The target is a DUF2190 domain-containing protein from Tistrella mobilis.

Target sequence: MSMDLYHARNYASATALSHRQIVKWGAADYTVTGATAATDQSIGVVDYPHGSDAGGRVNVQLFGAGRVVYGGAVARGDPLCADAVGRAVKATPAAGARAWIIGYAEIAGVAGDEAPVFIQPQPFIGV

Starting nanobody (VHH), numbered sequentially along the chain: EVQLVESGGGLVQTGDSLRLSCAASGSISNIDIMAWFRQAPGKQRELVARVDSDGSTGYADFAKVRFTISRDTAKQTVYLQMSSLRPEDTAVYYCAVFTRRGLYWGQGTQVTVSS

Predicted starting complex, target first:
Amino acid sequence: MSMDLYHARNYASATALSHRQIVKWGAADYTVTGATAATDQSIGVVDYPHGSDAGGRVNVQLFGAGRVVYGGAVARGDPLCADAVGRAVKATPAAGARAWIIGYAEIAGVAGDEAPVFIQPQPFIGV
Amino acid sequence: EVQLVESGGGLVQTGDSLRLSCAASGSISNIDIMAWFRQAPGKQRELVARVDSDGSTGYADFAKVRFTISRDTAKQTVYLQMSSLRPEDTAVYYCAVFTRRGLYWGQGTQVTVSS
């Protein structure tokens, strides 16, 4: 009877992390750090309103209905990757190049908007 | 390094059942979550179902009545039992595994449901 795709785990944070920040695996096992580029293999989104200091712990949503903060203009349906500070921006990889996306935008928005996204980390190949 | 091989896809009729399998090999001691995604032509890839190492499952709304995900931990194999198949279920189905070190994908298996 599991009808909720929400899946989250607790990790050590290699750096200070904010609520709704997109993260990637850190260098050490069981550690995450901020994703800072479309080429980073993003694994999830911080779901921890306090955020964390470096060396602290953080809850990261890996799947399901979640939220991100937009880092720029986004249209509904855009593939979303991390910008330099872990906000969600439209992924625009060159043809044949791989971006790692956290999901697809459910609503249009602008930089600073907190917006829904179904979190489903996956590769996205430019066309 | 994890390698994934999907099987079980094919052409079936509306109302049929089909069972997909995905066998993981390589560095498989740290597989945490196994999942199925699908992608129809011209559509975004979407999560179908996931199962974690303790057997807890989750399903997308479209799948939760008609599909069942299961996992054989001894073989590190994940299954997707699909029933009451509809033409809308036509897609390439991809296996994915989440480990503590990476996210790995299979090559996909085609499922085609004819009316």

All structures and effects described here come from computation and have not been measured by experiment.

## Round 1: I33->Y

In the I33->Y variant, predicted recognition of the target is poorer. The change replaces a branched aliphatic side chain in the binder's CDR1 with a larger aromatic one. Neither the starting nanobody nor the variant can be placed reliably on the target, so no particular contact explains the loss. The starting design remains the parent sequence, the best so far and the basis for the next change.

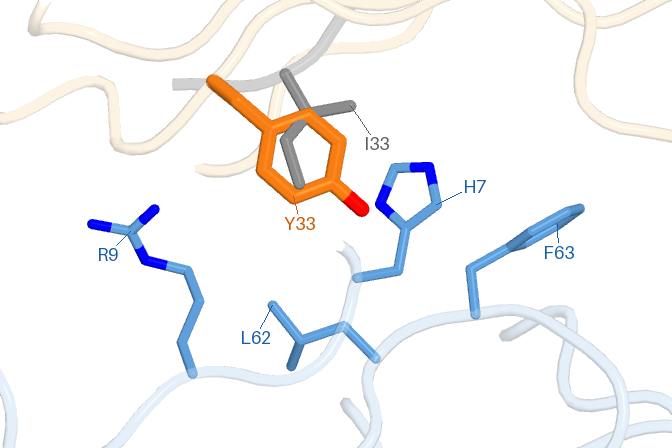
The I33->Y change, with the old side chain in gray, the new one in orange and target residues H7, R9, L62 and F63 in blue. These views use one predicted model apiece and draw its polar contacts as dashes; the discussion ignores those that don't recur across predictions.

## Round 2: D52->Y

Modelled binding with D52->Y worsens. The binder's CDR2 gives up a small, negatively charged side chain for a bulky neutral ring. Either charge or size could matter, but the binding geometry is uncertain both before and after the change. The parent sequence keeps D52.

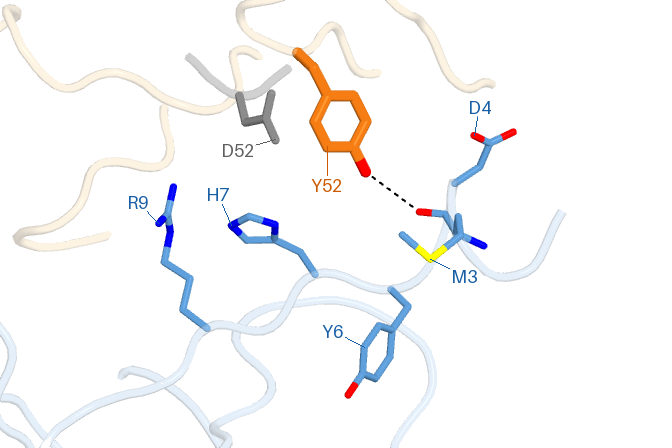
The D52->Y change with target residues M3, D4, Y6, H7 and R9.

## Round 3: F98->P

After F98->P, binding to the target is predicted to be reduced. Proline removes an aromatic ring from the binder's CDR3 and also restricts the loop's backbone. With no dependable model of either complex, these effects cannot be separated. F98 stays.

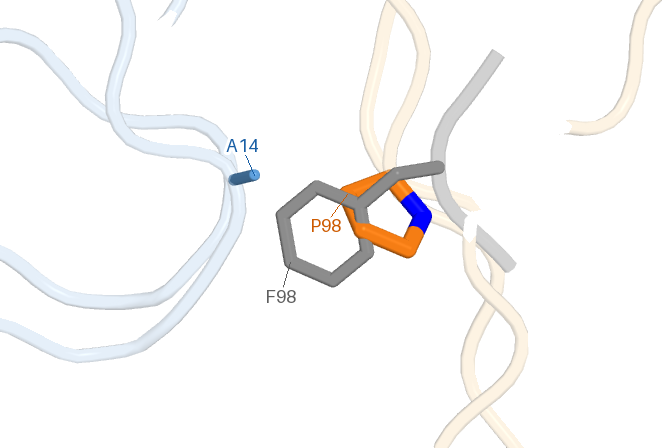
The F98->P change with target residue A14, the old binder superimposed on the new pose.

## Round 4: L103->Q

The L103->Q variant's engagement with the target is expected to remain about steady. A polar amide replaces a hydrophobic side chain in the binder's CDR3, and the nanobody still finds no well-defined position on the target. The change offers no clear advantage and is not carried forward.

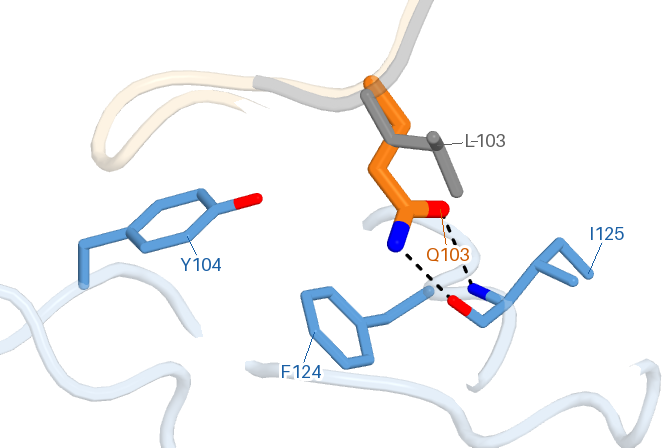
The L103->Q change with target residues Y104, F124 and I125, the old binder superimposed on the new pose.

## Round 5: D32->Y

The D32->Y change is predicted to leave this binder less able to bind the target. It exchanges a carboxylate in CDR1 for a large aromatic group. The docking remains too uncertain to assign either side chain a partner, and the parent sequence stands.

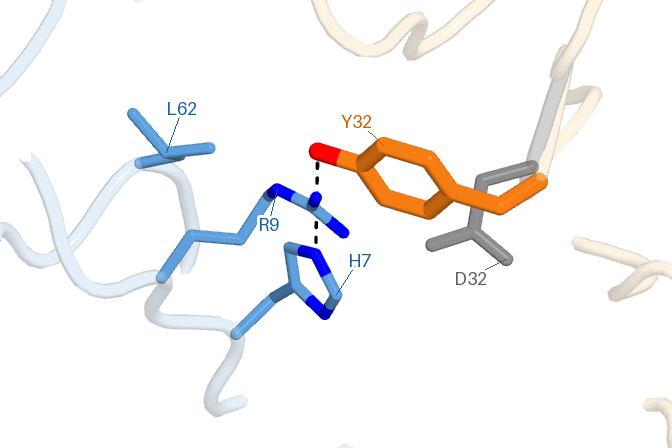
The D32->Y change with target residues H7, R9 and L62, the old binder superimposed on the new pose.

## Round 6: G58->H

In the G58->H variant, computed recognition of the target is poorer. Glycine lends flexibility to this part of the binder's CDR2, whereas histidine needs room and permits fewer backbone conformations. That may be the cost, although neither design gives a trustworthy interface to confirm it. G58 is retained.

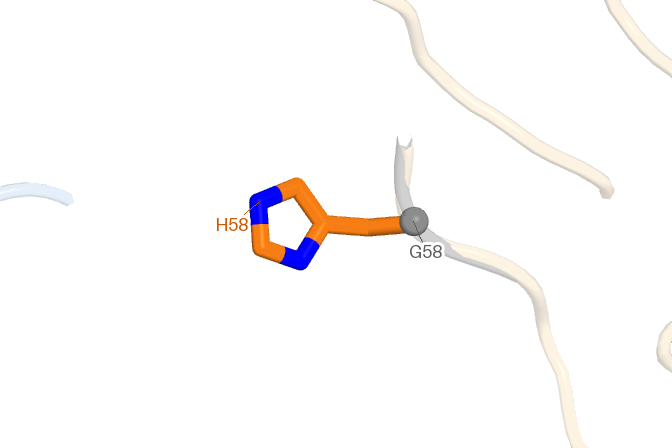
The G58->H change, the old binder superimposed on the new pose, with no target residue near enough to draw.

## Round 7: R50->H

Predicted binding with R50->H holds at about the same level. A long, positively charged side chain in the binder's CDR2 becomes a shorter, mostly neutral ring that can still stack and form hydrogen bonds. The binding mode remains unresolved, and the parent sequence keeps R50.

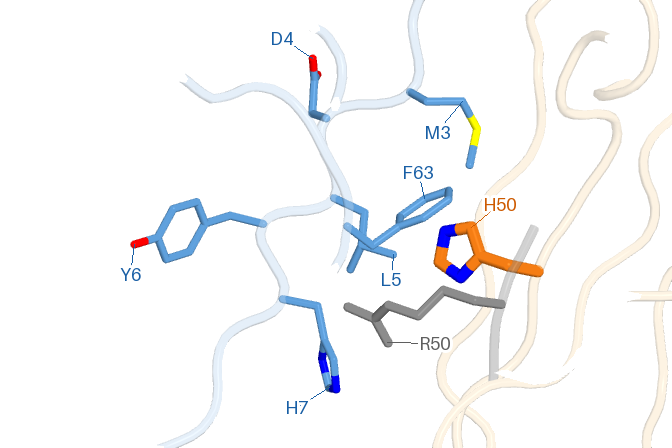
The R50->H change with target residues M3, D4, L5, Y6, H7 and F63.

## Round 8: R50->Q

After R50->Q, modelled binding to the target is reduced. Since histidine is tolerated at this CDR2 position, loss of charge alone is an unlikely explanation. Glutamine may be a poorer substitute for arginine's broad, flat end group, but there are no reliable contacts to test that idea. The change is discarded.

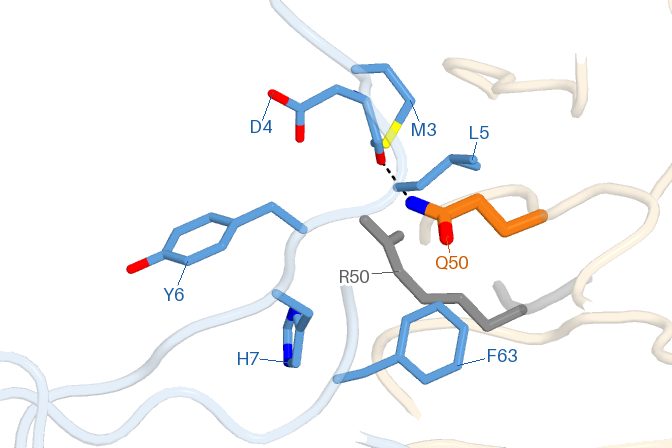
The R50->Q change with target residues M3, D4, L5, Y6, H7 and F63.

## Round 9: D32->A

The D32->A variant's engagement with the target is expected to fade. Both a small and a large replacement have now fared worse at this CDR1 position, which suggests that the aspartate itself is useful. The complex is still too poorly defined to show why. D32 stays in the parent sequence.

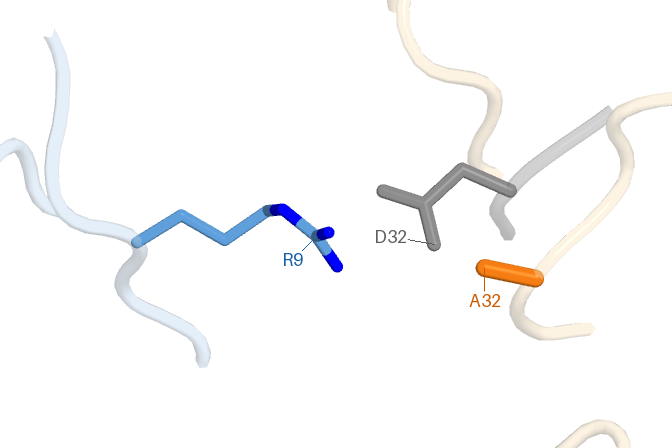
The D32->A change with target residue R9.

## Round 10: I33->H

The I33->H change is computed to leave the binder less able to bind the target. Like tyrosine, histidine puts a ring with polar atoms into CDR1, so this position may prefer an aliphatic side chain. Again no convincing binding mode emerges, and the parent sequence is still the starting design.

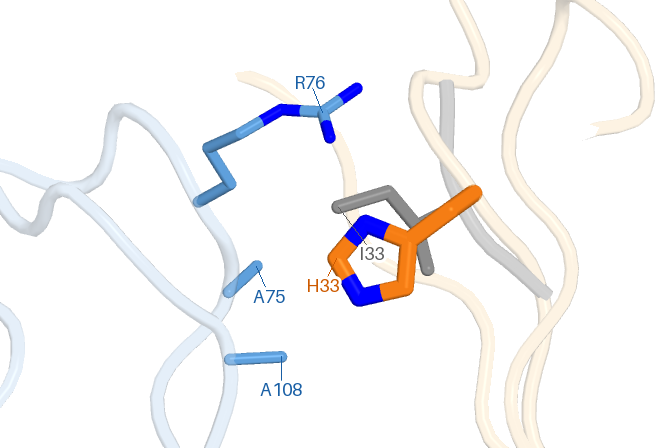
The I33->H change with target residues A75, R76 and A108, the old binder superimposed on the new pose.

## Round 11: R100->L

In the R100->L variant, predicted recognition of the target is far better. Whereas the parent has no reliable placement, the variant settles into a defined one, with L100 of its CDR3 resting against target residues W25 and Y30.

These aromatic side chains offer broad nonpolar surfaces. Leucine can cover them without the cost of taking a charged group out of water, which plausibly accounts for the gain. The variant becomes the parent sequence.

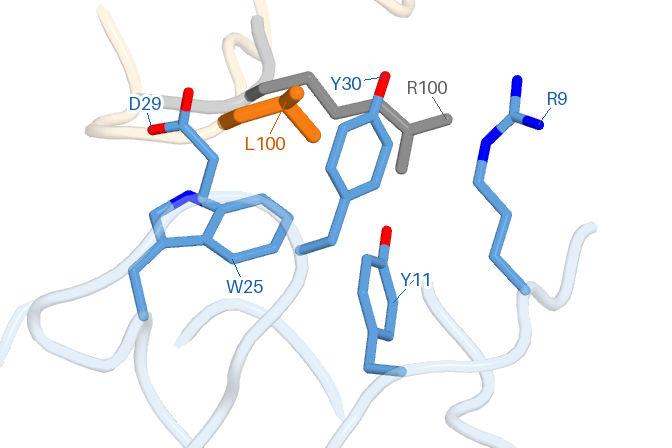
The R100->L change with target residues R9, Y11, W25, D29 and Y30.

## Round 12: G102->T

Modelled binding with G102->T worsens sharply. In the new parent, G102 of CDR3 only grazes target residues W25 and Q41, yet with threonine the whole binding mode becomes uncertain. The branched side chain may not fit so close to the target, or the loop may need a conformation that favors glycine. G102 is kept.

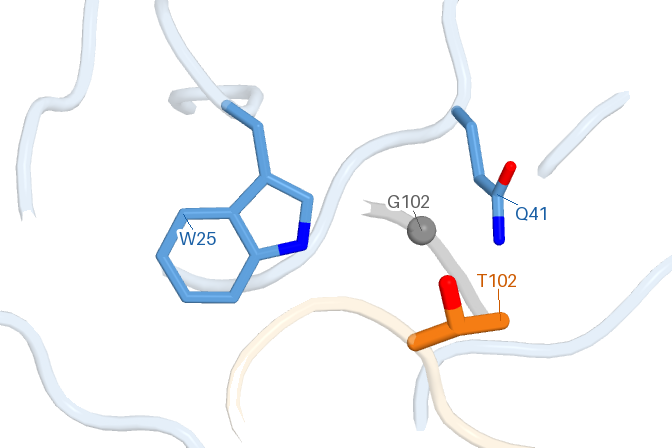
The G102->T change with target residues W25 and Q41.

## Round 13: T99->S

After T99->S, binding to the target is predicted to improve. The change removes a methyl group from this CDR3 residue while preserving its hydroxyl. Both versions make a backbone hydrogen bond to target W25, so the contacts do not explain the gain. Serine may simply let the loop settle more easily. The parent sequence now carries T99->S/R100->L.

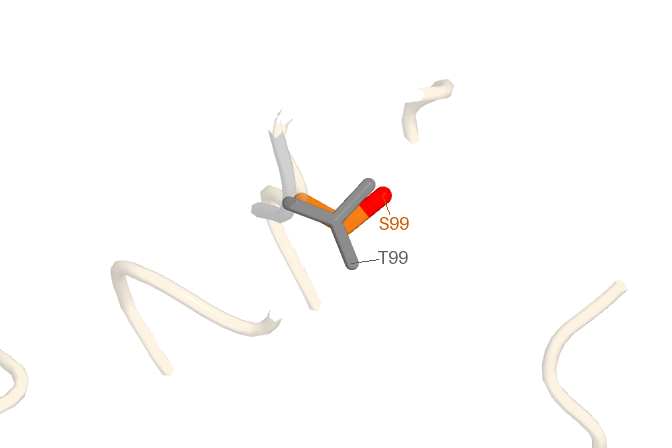
The T99->S change, with no target residue near enough to draw.

## Round 14: D52->Y

Made on the current parent, the D52->Y variant is expected to engage the target far more weakly. This time the parent's contacts suggest a reason: D52 in CDR2 lies against target H7 and forms a salt bridge with target R9. Tyrosine cannot supply that negative charge and may crowd the site, and the variant no longer docks in a dependable way. As in round 2, D52 is retained.

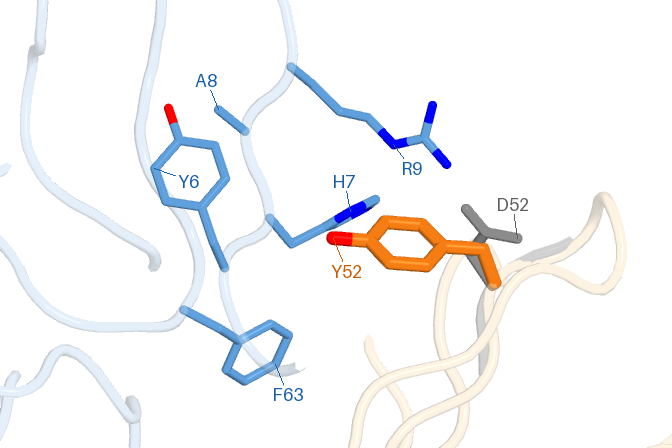
The D52->Y change with target residues Y6, H7, A8, R9 and F63, the variant superimposed on the earlier design's pose.

## Round 15: L100->R

The L100->R reversion is predicted to leave the binder far less able to bind the target. In the parent, L100 of CDR3 nestles against target W25, D29 and Y30. Arginine still touches D29 and gains a salt bridge to it, but gives up both aromatic contacts. Elsewhere, binder R50 loses its hydrogen bond to the backbone of target L5.

The new charge pair apparently cannot repay these losses, even with S99 present. L100 stays.

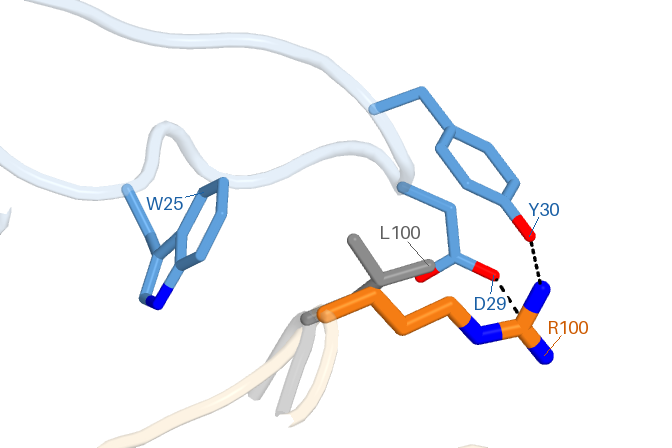
The L100->R change with target residues W25, D29 and Y30.

## Round 16: I31->A

In the I31->A variant, computed recognition of the target is far poorer. I31 in CDR1 has no consistent target contact, and alanine merely brushes target Y30, so local contacts do not account for the drop. However, binder framework residue K64 loses its contact with target D4. Isoleucine may support the shape of the loops and thereby the way the nanobody sits. The parent sequence keeps I31.

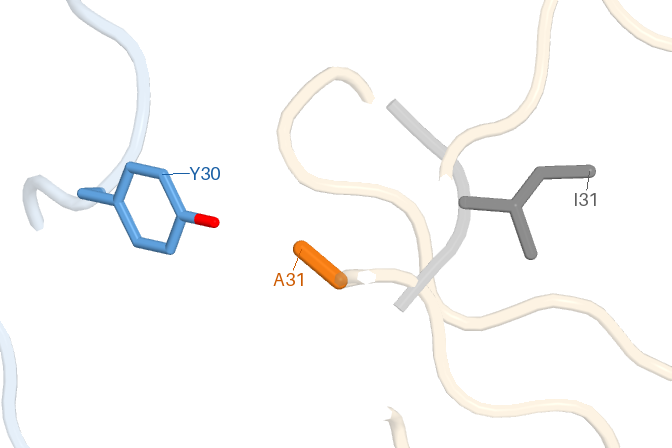
The I31->A change with target residue Y30, the old binder superimposed on the new pose.

## Round 17: G102->T

Predicted binding with G102->T, now combined with S99, worsens greatly. Glycine again lies in light contact with target W25 and Q41, and threonine again leaves the complex without a clear geometry. The smaller residue at binder position 99 does not appear to make CDR3 more tolerant here. The change is rejected.

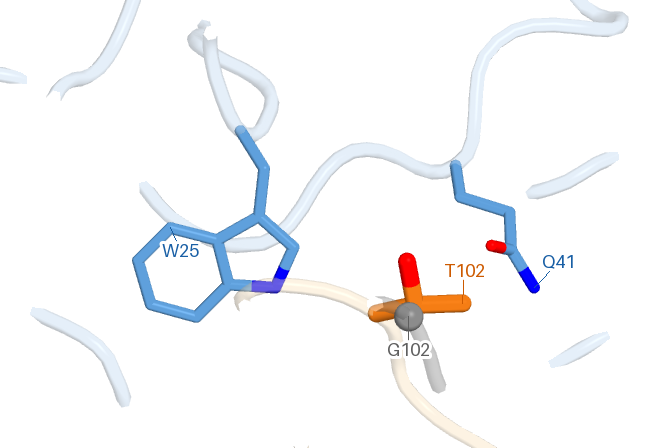
The G102->T change with target residues W25 and Q41, the variant superimposed on the earlier design's pose.

## Round 18: R101->K

After R101->K, modelled binding to the target is greatly reduced. R101 in the parent's CDR3 forms a salt bridge with target D29. Lysine preserves the positive charge, yet the variant cannot be positioned with confidence. The site probably depends on arginine's longer reach or on its flat guanidinium group, which can donate two hydrogen bonds to a carboxylate. R101 is retained.

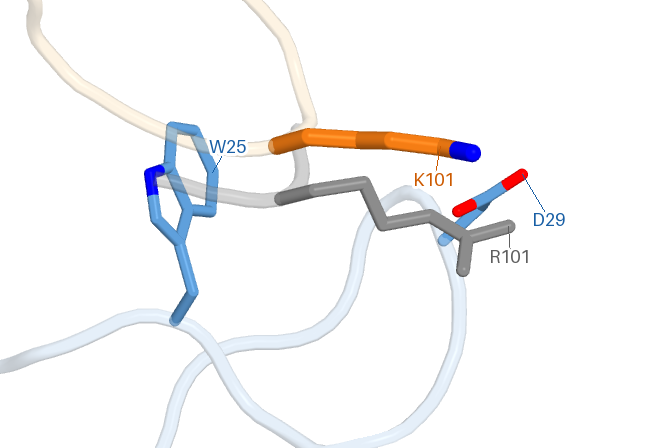
The R101->K change with target residues W25 and D29.

## The resulting design

The best design overall carries T99->S/R100->L. It is predicted to bind far better than the starting nanobody, although confidence in its modelled interface is only moderate.

Final sequence: EVQLVESGGGLVQTGDSLRLSCAASGSISNIDIMAWFRQAPGKQRELVARVDSDGSTGYADFAKVRFTISRDTAKQTVYLQMSSLRPEDTAVYYCAVFSLRGLYWGQGTQVTVSS

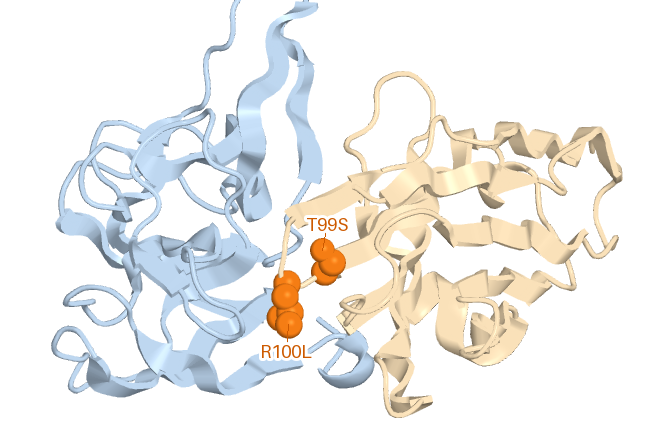
The whole final complex, with the target in pale blue, the binder in pale orange and the side chains changed by T99->S/R100->L as orange spheres.

## What the target asks of a binder

The predictions favor a CDR3 fitted to target W25, D29 and Y30. Binder position 100 does best with nonpolar leucine against the aromatic rings, while arginine at 101 supplies the charge for D29. Small residues are preferred on either side: serine at 99, which hydrogen-bonds to W25 through the backbone, and glycine at 102.

A second patch, around target H7, R9 and F63, suits acidic groups beside hydrophobic ones. In the final model, binder D32 and D52 both form salt bridges with R9. Binder I33 and R50 lie against H7 and F63, and R50 also hydrogen-bonds to the backbone of target L5 and Y6. The ring of binder F98 meets target F63 and P121. Further along CDR3, L103 touches target I43 and makes a backbone hydrogen bond to target Q41.

The framework extends the modelled interface, although no round tests it. Binder F37, R45, L47 and W105 contact the target's Q120 to P123 stretch, while binder D61 and K64 reach target S2 and D4, respectively.

The predictions argue against removing the binder's acids at 32 and 52, placing polar rings at 33, or introducing glutamine at 50, histidine at 58 or proline at 98. They also disfavor trading the aromatic contacts at 100 for a salt bridge and treating lysine as equivalent to arginine at 101. Finally, they favor keeping binder I31 and G102, whose tested replacements are very costly even though these residues make little or no contact with the target.